Student: Which surface of the target does the binder cover? The target is an RNA polymerase sigma factor 70 region 4 type 2 domain-containing protein from Spirosoma: MYQVADTISNDNRELLATEEPLALSEYSSVVRDGLRQLSVQRRLVFTLRSEQGLSNEEVAEKLQIPVSLVKTQYYNACRFLRDYLRQHAGVKAMLVVMTTFCN

The starting antibody Fv is: VH: QVQLVQSGAEVKKPGASVKLSCKASGFDIEYFIISWVRQAPGQGLEWMGEILSLFDEINYAQKFQGRVTITADTSTSTAYMELSSLRSEDTAVYYCARLLIFALDPDGSSDYTVLDSWGQGTLVTVSS VL: DIQMTQSPSSLSASVGDKVTITCHASQGISNNLAWYQQKPGKAPKPLIYAASRLQSGVPSRFSGGGSGADYTLTISSLQPEDFATYYCQQGRSFPWTFGQGTKVEIK

A model of the two together, with the target as the first chain:
Amino acid sequence: MYQVADTISNDNRELLATEEPLALSEYSSVVRDGLRQLSVQRRLVFTLRSEQGLSNEEVAEKLQIPVSLVKTQYYNACRFLRDYLRQHAGVKAMLVVMTTFCN
Amino acid sequence: QVQLVQSGAEVKKPGASVKLSCKASGFDIEYFIISWVRQAPGQGLEWMGEILSLFDEINYAQKFQGRVTITADTSTSTAYMELSSLRSEDTAVYYCARLLIFALDPDGSSDYTVLDSWGQGTLVTVSS
Amino acid sequence: DIQMTQSPSSLSASVGDKVTITCHASQGISNNLAWYQQKPGKAPKPLIYAASRLQSGVPSRFSGGGSGADYTLTISSLQPEDFATYYCQQGRSFPWTFGQGTKVEIK
Repeated sequence: MYQVADTISNDNRELLATEEPLALSEYSSVVRDGLRQLSVQRRLVFTLRSEQGLSNEEVAEKLQIPVSLVKTQYYNACRFLRDYLRQHAGVKAMLVVMTTFCN
Repeated sequence: QVQLVQSGAEVKKPGASVKLSCKASGFDIEYFIISWVRQAPGQGLEWMGEILSLFDEINYAQKFQGRVTITADTSTSTAYMELSSLRSEDTAVYYCARLLIFALDPDGSSDYTVLDSWGQGTLVTVSS
Repeated sequence: DIQMTQSPSSLSASVGDKVTITCHASQGISNNLAWYQQKPGKAPKPLIYAASRLQSGVPSRFSGGGSGADYTLTISSLQPEDFATYYCQQGRSFPWTFGQGTKVEIK
């Protein structure tokens, strides 16, 4: 399990929940740009896990790849996106997006 | 079991269009690249283009740009390729095939591809 | 476009022979190379991906090698079912391109 969620306070969780639809729409362009930097397989895995909410096992079934590869690709996609967002959009955007998509 | 079943043979006159279908079973075409490859009689294989429906991403070989249209209907699990302004040199067997993409190392620094499942092919004959 | 040139264009061989087919790319393709087998009237069948990895269900007499721009397909002991046309294909950059094919015929 990725540890990003452990850094979010109760106040930050309430604020993120209240503004999440607007904040996600604000960051959608930079997230899309970051995702386009990923390999096709990583982008597929990220989309199915984070945007469609599928389990590792469901993604493995749909993409017809081993579950262990799904776990590795998801971890690497989230790590890349975290670093990309910190660099291109700042820590607040990174925290909002990572809390929403990578946990 | 992964399978691609293509529409039947077509005979066309120069200047006409043809639209071929490719029905997939055993996988969800939304999450996989479907490529189109043709082979003229006695000749080699020629990639025409491909579609990845999840992202609405379509790529064409430059030779066919402007004449080829590749689409998919994920609800019927069917990909389509339409080729317009047909000429006699377009006489060929047209294949659809699934392109697999995979990473070989733990870091996934490179994606490798292979056309792992092919349809049976559709003969299109263009004659006056 | 990356040009793929196979050699030889055709060969005649007997059952049990060792067969080597080469594929030259006009630039380096970083092992992004696949090999296919095609029998008359049939669709191609994948044999090798990533230059050297066997597709599931492919006999171990098939092997792939090479790097950079130069690659080989080897059949260590030719069997009757191996008489076919073989194609290489690069997956490094669009458009994906194929070699012209190598026809392996019975002697």

Tutor: It covers a mostly helical patch: target Ser39 to Gln52, Lys62 to Gln64, and residues around Gln73. The contacts come from VH rather than VL, and numbering is sequential along each chain. Every structure and effect here is predicted, and none comes from measurement.

Student: Say whether VH F32W, F55S and I101Q raise predicted binding.

Tutor: They don't; they lower it sharply. In the starting design, our current lead, VH Phe32 rests against target Lys62, Leu63 and Gln64, VH Phe55 against target Arg43, Leu44 and Thr47, and VH Ile101 against target Val40. Altering three greasy contacts together leaves no reliable pose to examine.

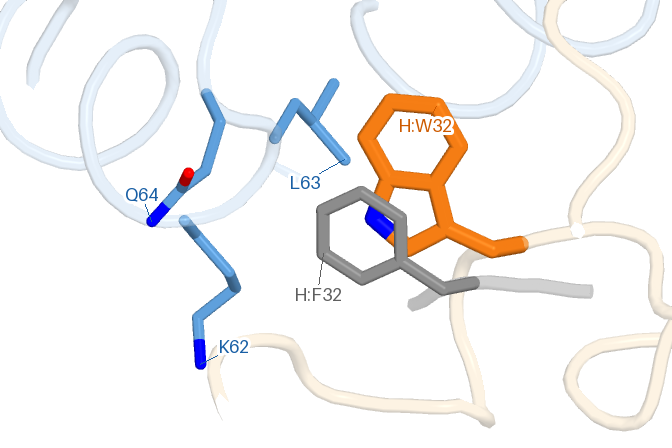
VH F32W beside target Lys62, Leu63 and Gln64, with the old side chain gray, the new one orange and target residues blue. Only one of the repeated predictions is pictured each time, with dashes for its possible hydrogen bonds; only those that persist from model to model count as bonds in the text.

Student: True or false: VH Y31Q, E57Y and I101S would cost predicted binding.

Tutor: True, much is lost, and the placement becomes uncertain. VH Tyr31 normally lies against target Leu48 and Lys62 and hydrogen-bonds to Gln52, while VH Glu57 pairs with target Arg36 and Arg43. Losing that ring or that charge could be responsible.

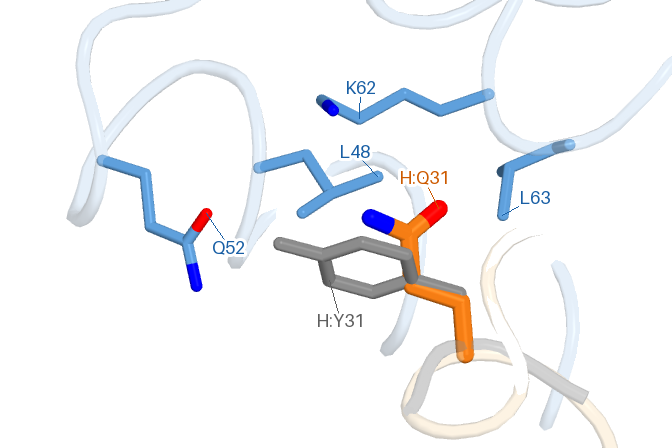
VH Y31Q laid onto the earlier pose, near target Leu48, Gln52 and Lys62.

Student: Do VH L52D, F55T and D111Q strengthen the modelled hold?

Tutor: No, it gets far weaker, with no dependable pose. Besides removing the VH Phe55 ring, this mutant puts a charge near hydrophobic target Val40 and Leu44. It also replaces VH Asp111, which hydrogen-bonds to target Ser39 and the Val40 backbone.

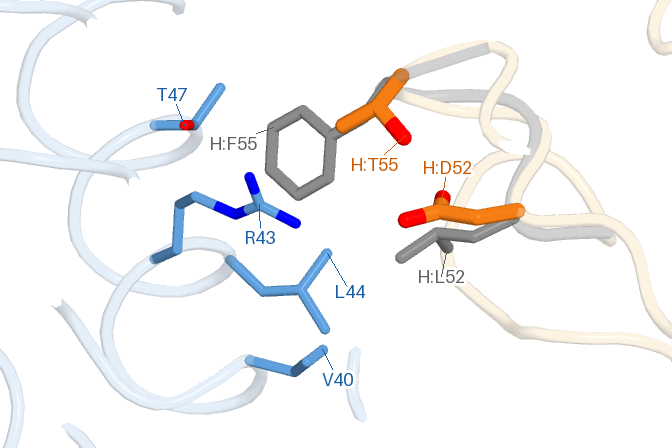
VH F55T and L52D laid onto the earlier pose, near target Val40, Arg43, Leu44 and Thr47.

Student: Do VH D107N, S109P and V114I favour predicted binding or disfavour it?

Tutor: Neither, it seems. VH Asn107 trades a backbone hydrogen bond with target Arg42 for a bond to Asn76, and VH Pro106 picks up Arg42, perhaps compensating. VH positions 109 and 114 make no lasting contact before or after.

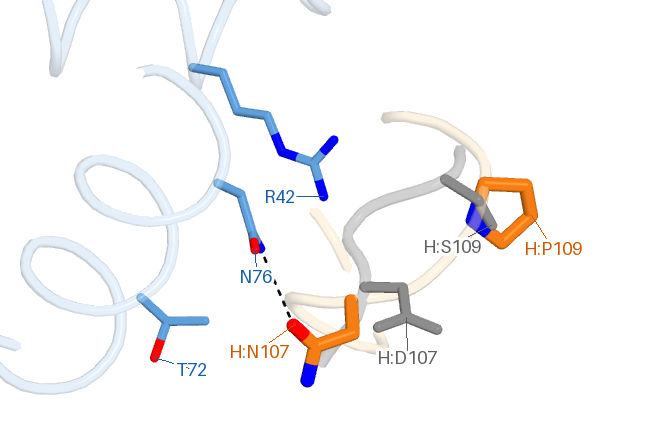
VH D107N and S109P with target Arg42, Thr72 and Asn76.

Student: With VH L52Q, F102V and P106W, is the mutant expected to hold on as well as before?

Tutor: Yes, about as well. These positions only graze the target, even with a bulky tryptophan. Elsewhere, losses such as VH Ile101 against target Val40 may be offset by gains, including a salt bridge from VH Asp111 to target Arg42.

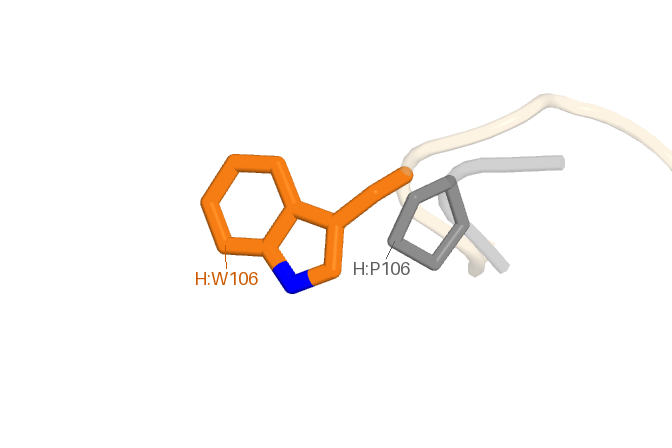
VH P106W, with no target residue close enough to draw.

Student: Say whether VH A103L, P106A and D111L raise computed binding.

Tutor: They don't; it drops steeply. VH Leu103 gains contacts with target Ser39, Gln41, Arg42 and Gln73, and VH position 106 stays peripheral. But VH Leu111 has no side-chain hydrogen bonding to offer and leaves target Ser39 and Val40. That loss may outweigh the added packing.

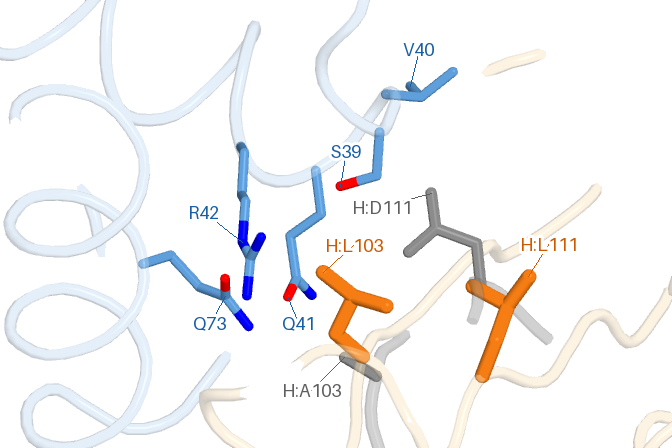
VH A103L and D111L with target Ser39, Val40, Gln41, Arg42 and Gln73.

Student: True or false: VH F32G, L52Q and F102L would cost predicted binding.

Tutor: True, a great deal, and no convincing pose emerges. L52Q and another substitution at VH 102 are tolerated in an earlier mutant, so suspicion falls on glycine, which has no side chain to lay against target Lys62, Leu63 and Gln64.

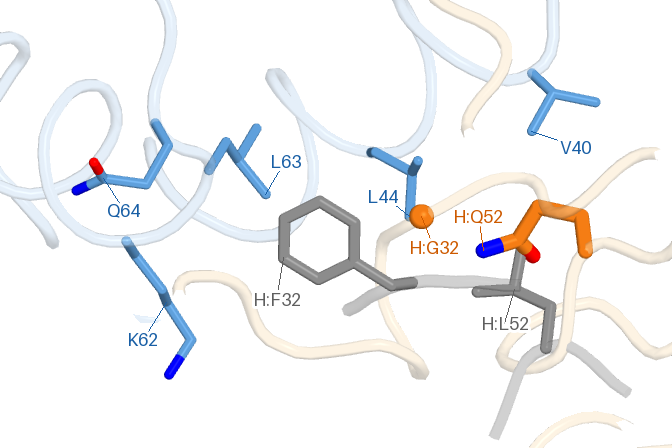
VH L52Q and F32G with target Val40, Leu44, Lys62, Leu63 and Gln64.

Student: Do VH F102I, P106Y and G108S strengthen the modelled hold?

Tutor: No, it stays roughly where it is. VH Ile102 still just brushes target Gln41. VH Tyr106 settles against target Thr72 and makes backbone hydrogen bonds with Arg42 and Asn76. VH Ser108 also bonds to target Arg42 as VH Asp107 lets go, so the loop seems mainly to exchange contacts.

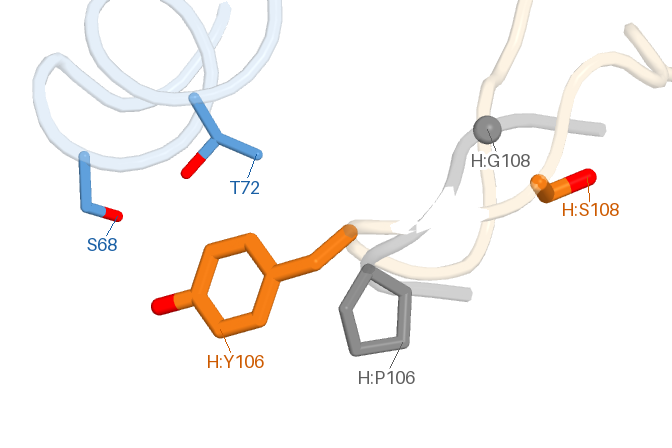
VH P106Y and G108S near target Ser68 and Thr72, with the old binder laid onto the new pose.

Student: Do VH R98Y, F102S and A103S favour computed binding or disfavour it?

Tutor: Neither, apparently. VH Tyr98 gives up arginine's hydrogen bond to target Gln64, and VH Ser102 loses a faint touch on target Gln41. The new hydroxyl at VH 103 can hydrogen-bond, and its link to Gln41 may balance things.

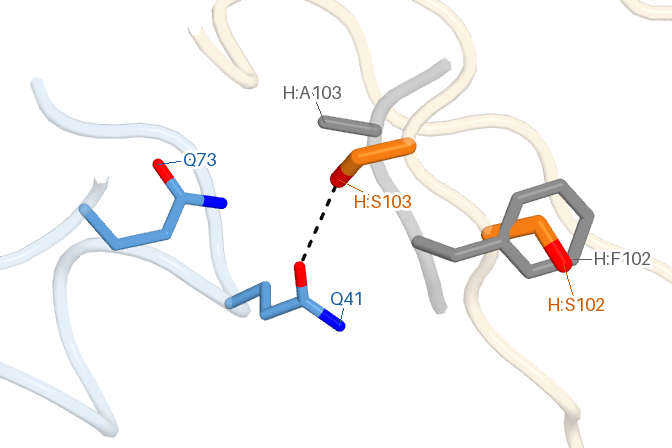
VH A103S and F102S with target Gln41 and Gln73.

Student: With VH P106Q, D107Y and D111F, is the hold expected to be as good as before?

Tutor: No, it is far poorer, and the pose is unresolved. Two acidic side chains become aromatic near target Arg42. Since VH 106 and 107 tolerate other changes, I suspect the bulky phenylalanine replacing VH Asp111 beside target Ser39.

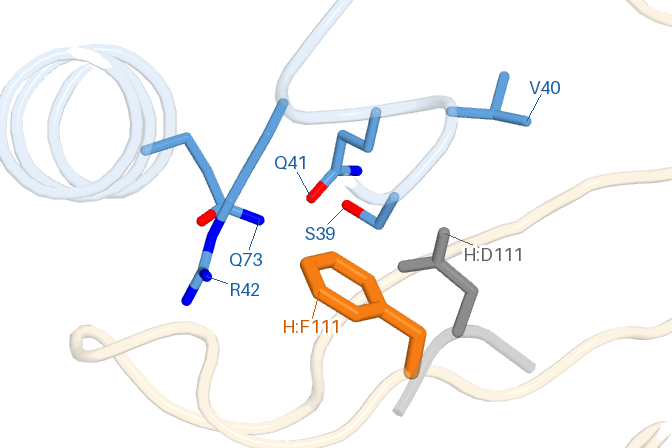
VH D111F with target Ser39, Val40, Gln41 and Arg42.

Student: Say whether VH F32L, L52V and D111S raise predicted binding.

Tutor: They don't; they lower it, and the binder shifts. VH Val52 now fits against target Val40 and Leu44, but VH Leu32 only skims target Leu63, and VH Ser111 loses aspartate's contacts. Being polar may not be enough at 111.

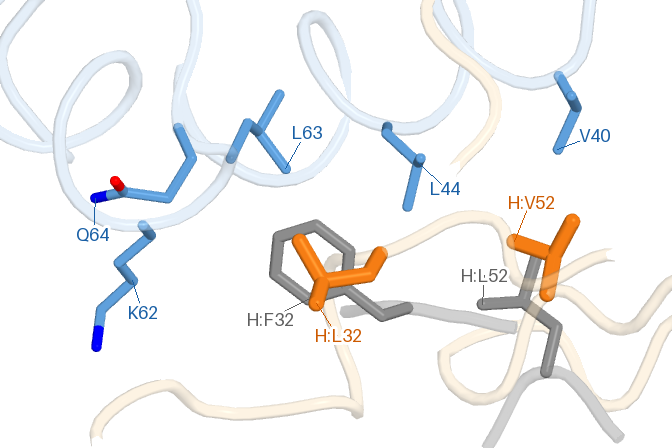
VH F32L and L52V with target Val40, Leu44, Lys62, Leu63 and Gln64.

Student: True or false: VH I101S, F102Y and P106Q would cost predicted binding.

Tutor: False; it gains binding and becomes the current lead. VH Ser101 keeps touching target Val40 but loses the backbone bond to Gln41. VH Tyr102 remains marginal and VH Gln106 makes no stable contact, so the mutated residues don't explain the gain. The loop may sit better, since VH Ala103 gains a backbone hydrogen bond with target Gln73 and VH Asp111 now packs against target Val40.

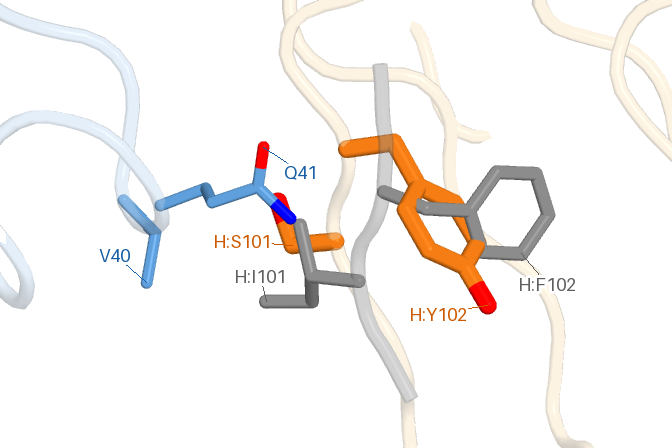
VH I101S and F102Y with target Val40 and Gln41.

Student: Added to that lead, do VH Y31I, F55I and A103S strengthen the modelled hold?

Tutor: No, it weakens greatly, with no trustworthy pose. A103S is tolerated earlier, which points toward the lost rings. Isoleucine is hydrophobic, but its branched shape may not cover target Leu48 and Lys62, or Arg43, Leu44 and Thr47, as a flat ring does.

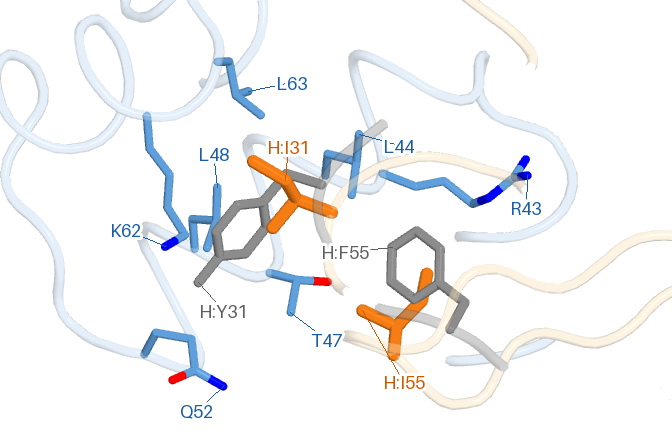
VH Y31I and F55I with target Arg43, Leu44, Thr47, Leu48 and Lys62.

Student: Do VH D28N, F32R and F55Y favour predicted binding or disfavour it?

Tutor: They strongly disfavour it. VH Asn28 loses a light contact with target Lys62. VH Arg32 swaps packing on target Leu63 and Gln64 for a bond to the Leu63 backbone. VH Tyr55 keeps most of its packing and adds bonds to target Thr47 and the Arg43 backbone. These hydrogen bonds may not repay the lost packing, or a positive charge near target Lys62.

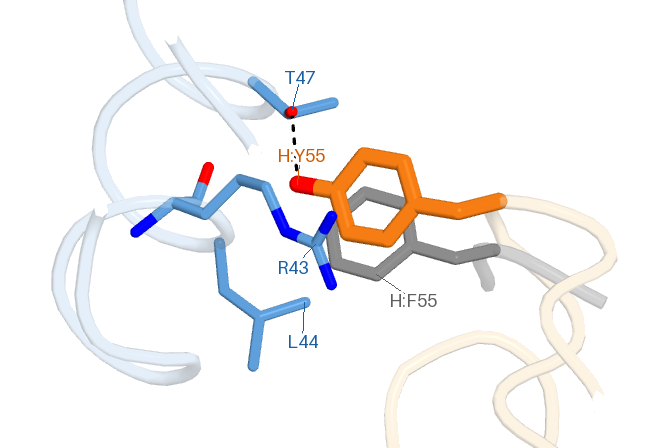
VH F55Y with target Arg43, Leu44 and Thr47.

Student: With VH F32H, S101L and Q106P, is the mutant expected to hold on as well as before?

Tutor: Yes, and even better, making it the current lead. VH His32 keeps a ring against target Leu63 and adds a hydrogen bond to the Lys62 backbone. VH Leu101 rests on target Val40 and restores the backbone bond to Gln41. VH Pro106 makes backbone bonds with target Arg42 and Arg79, and VH Asp107 forms a salt bridge with Arg79. Proline may steady this loop, though no mutation can be credited alone.

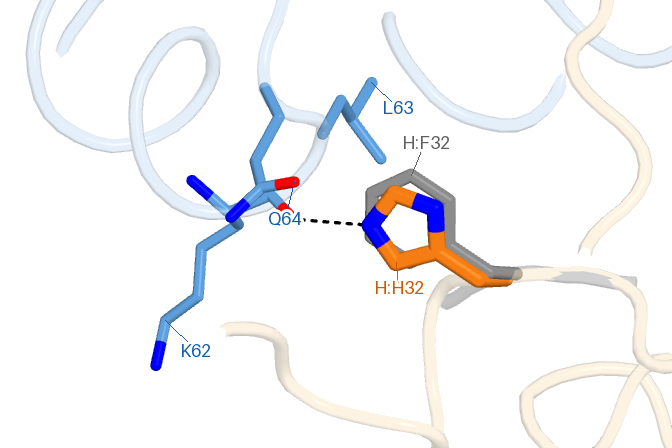
VH F32H near target Lys62, Leu63 and Gln64, with the old binder laid onto the new pose.

Student: Say whether VH H32F, L101I and P106D raise that lead's computed binding.

Tutor: They don't; it falls sharply and the pose moves. VH Ile101 keeps leucine's contacts, but VH Phe32 lacks the bond to target Lys62, and VH Asp106 releases target Arg42 and Arg79. VH Ala103 loses its contacts too. A third consecutive aspartate, between VH Asp105 and Asp107, may unsettle the loop.

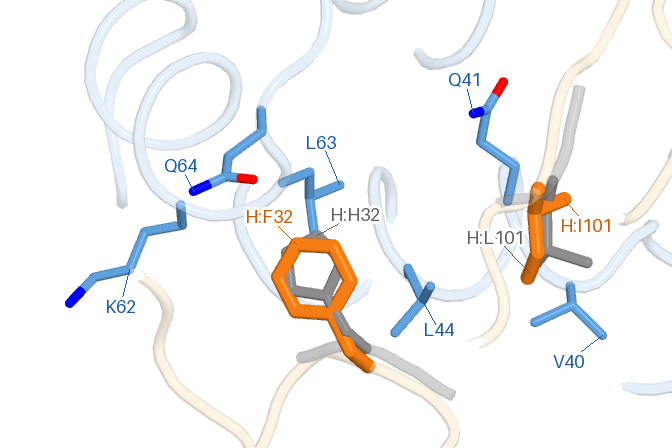
VH H32F and L101I with target Val40, Gln41, Lys62, Leu63 and Gln64.

Student: True or false: VH Y31N, H32D and Y102Q would cost predicted binding.

Tutor: True, heavily, leaving no credible pose. VH Tyr102 hardly reaches target Gln41, so the likelier cause is replacing the two rings that cover target Leu48, Lys62 and Leu63 with short polar side chains.

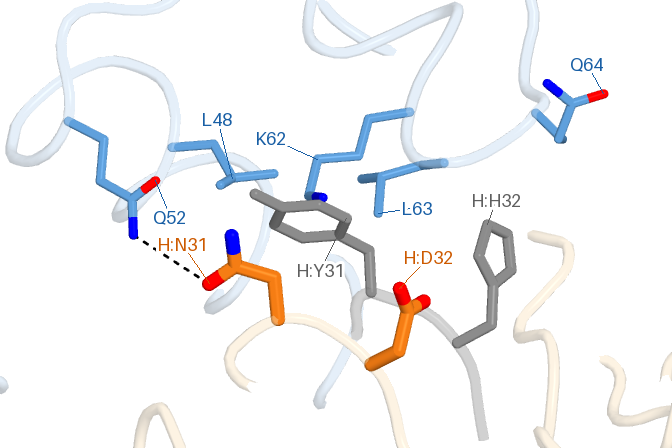
VH Y31N and H32D with target Leu48, Gln52, Lys62 and Leu63.

Student: Which design comes out best overall?

Tutor: The current lead, carrying VH F32H, I101L and F102Y, with proline back at VH 106. Its predicted binding is far better than the starting design's, and its interface is confidently modelled: VH: QVQLVQSGAEVKKPGASVKLSCKASGFDIEYHIISWVRQAPGQGLEWMGEILSLFDEINYAQKFQGRVTITADTSTSTAYMELSSLRSEDTAVYYCARLLLYALDPDGSSDYTVLDSWGQGTLVTVSS VL: DIQMTQSPSSLSASVGDKVTITCHASQGISNNLAWYQQKPGKAPKPLIYAASRLQSGVPSRFSGGGSGADYTLTISSLQPEDFATYYCQQGRSFPWTFGQGTKVEIK

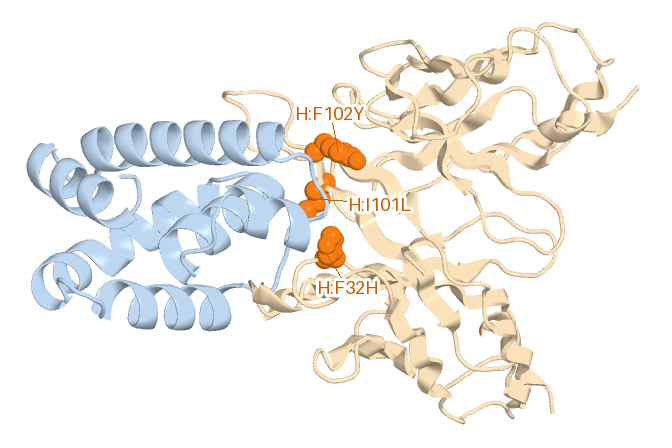
The final complex, with the target pale blue, the binder pale orange and side chains differing from the start as orange spheres.

Student: What does this target want from a binder?

Tutor: The predictions favour rings along one side: VH Tyr31 over target Leu48 and Lys62, VH Phe55 over target Arg43, Leu44 and Thr47, and at VH 32 a histidine that both packs on target Leu63 and hydrogen-bonds to the Lys62 backbone.

In CDR-H3 they favour VH Asp111 at target Ser39 to Gln41, leucine at VH 101 against target Val40, and a loop, including VH Ala103 and Pro106, whose backbone meets target Gln41, Arg42, Gln73 and Arg79. Acidic VH Glu57 and Asp107 complement target Arg43 and Arg79, while VH 102 accepts varied side chains.

They argue against replacing VH Tyr31, Phe55 or Asp111, removing the ring or adding charge at VH 32, and putting aspartate at VH 106. Because mutations always come in groups here, each preference remains an inference.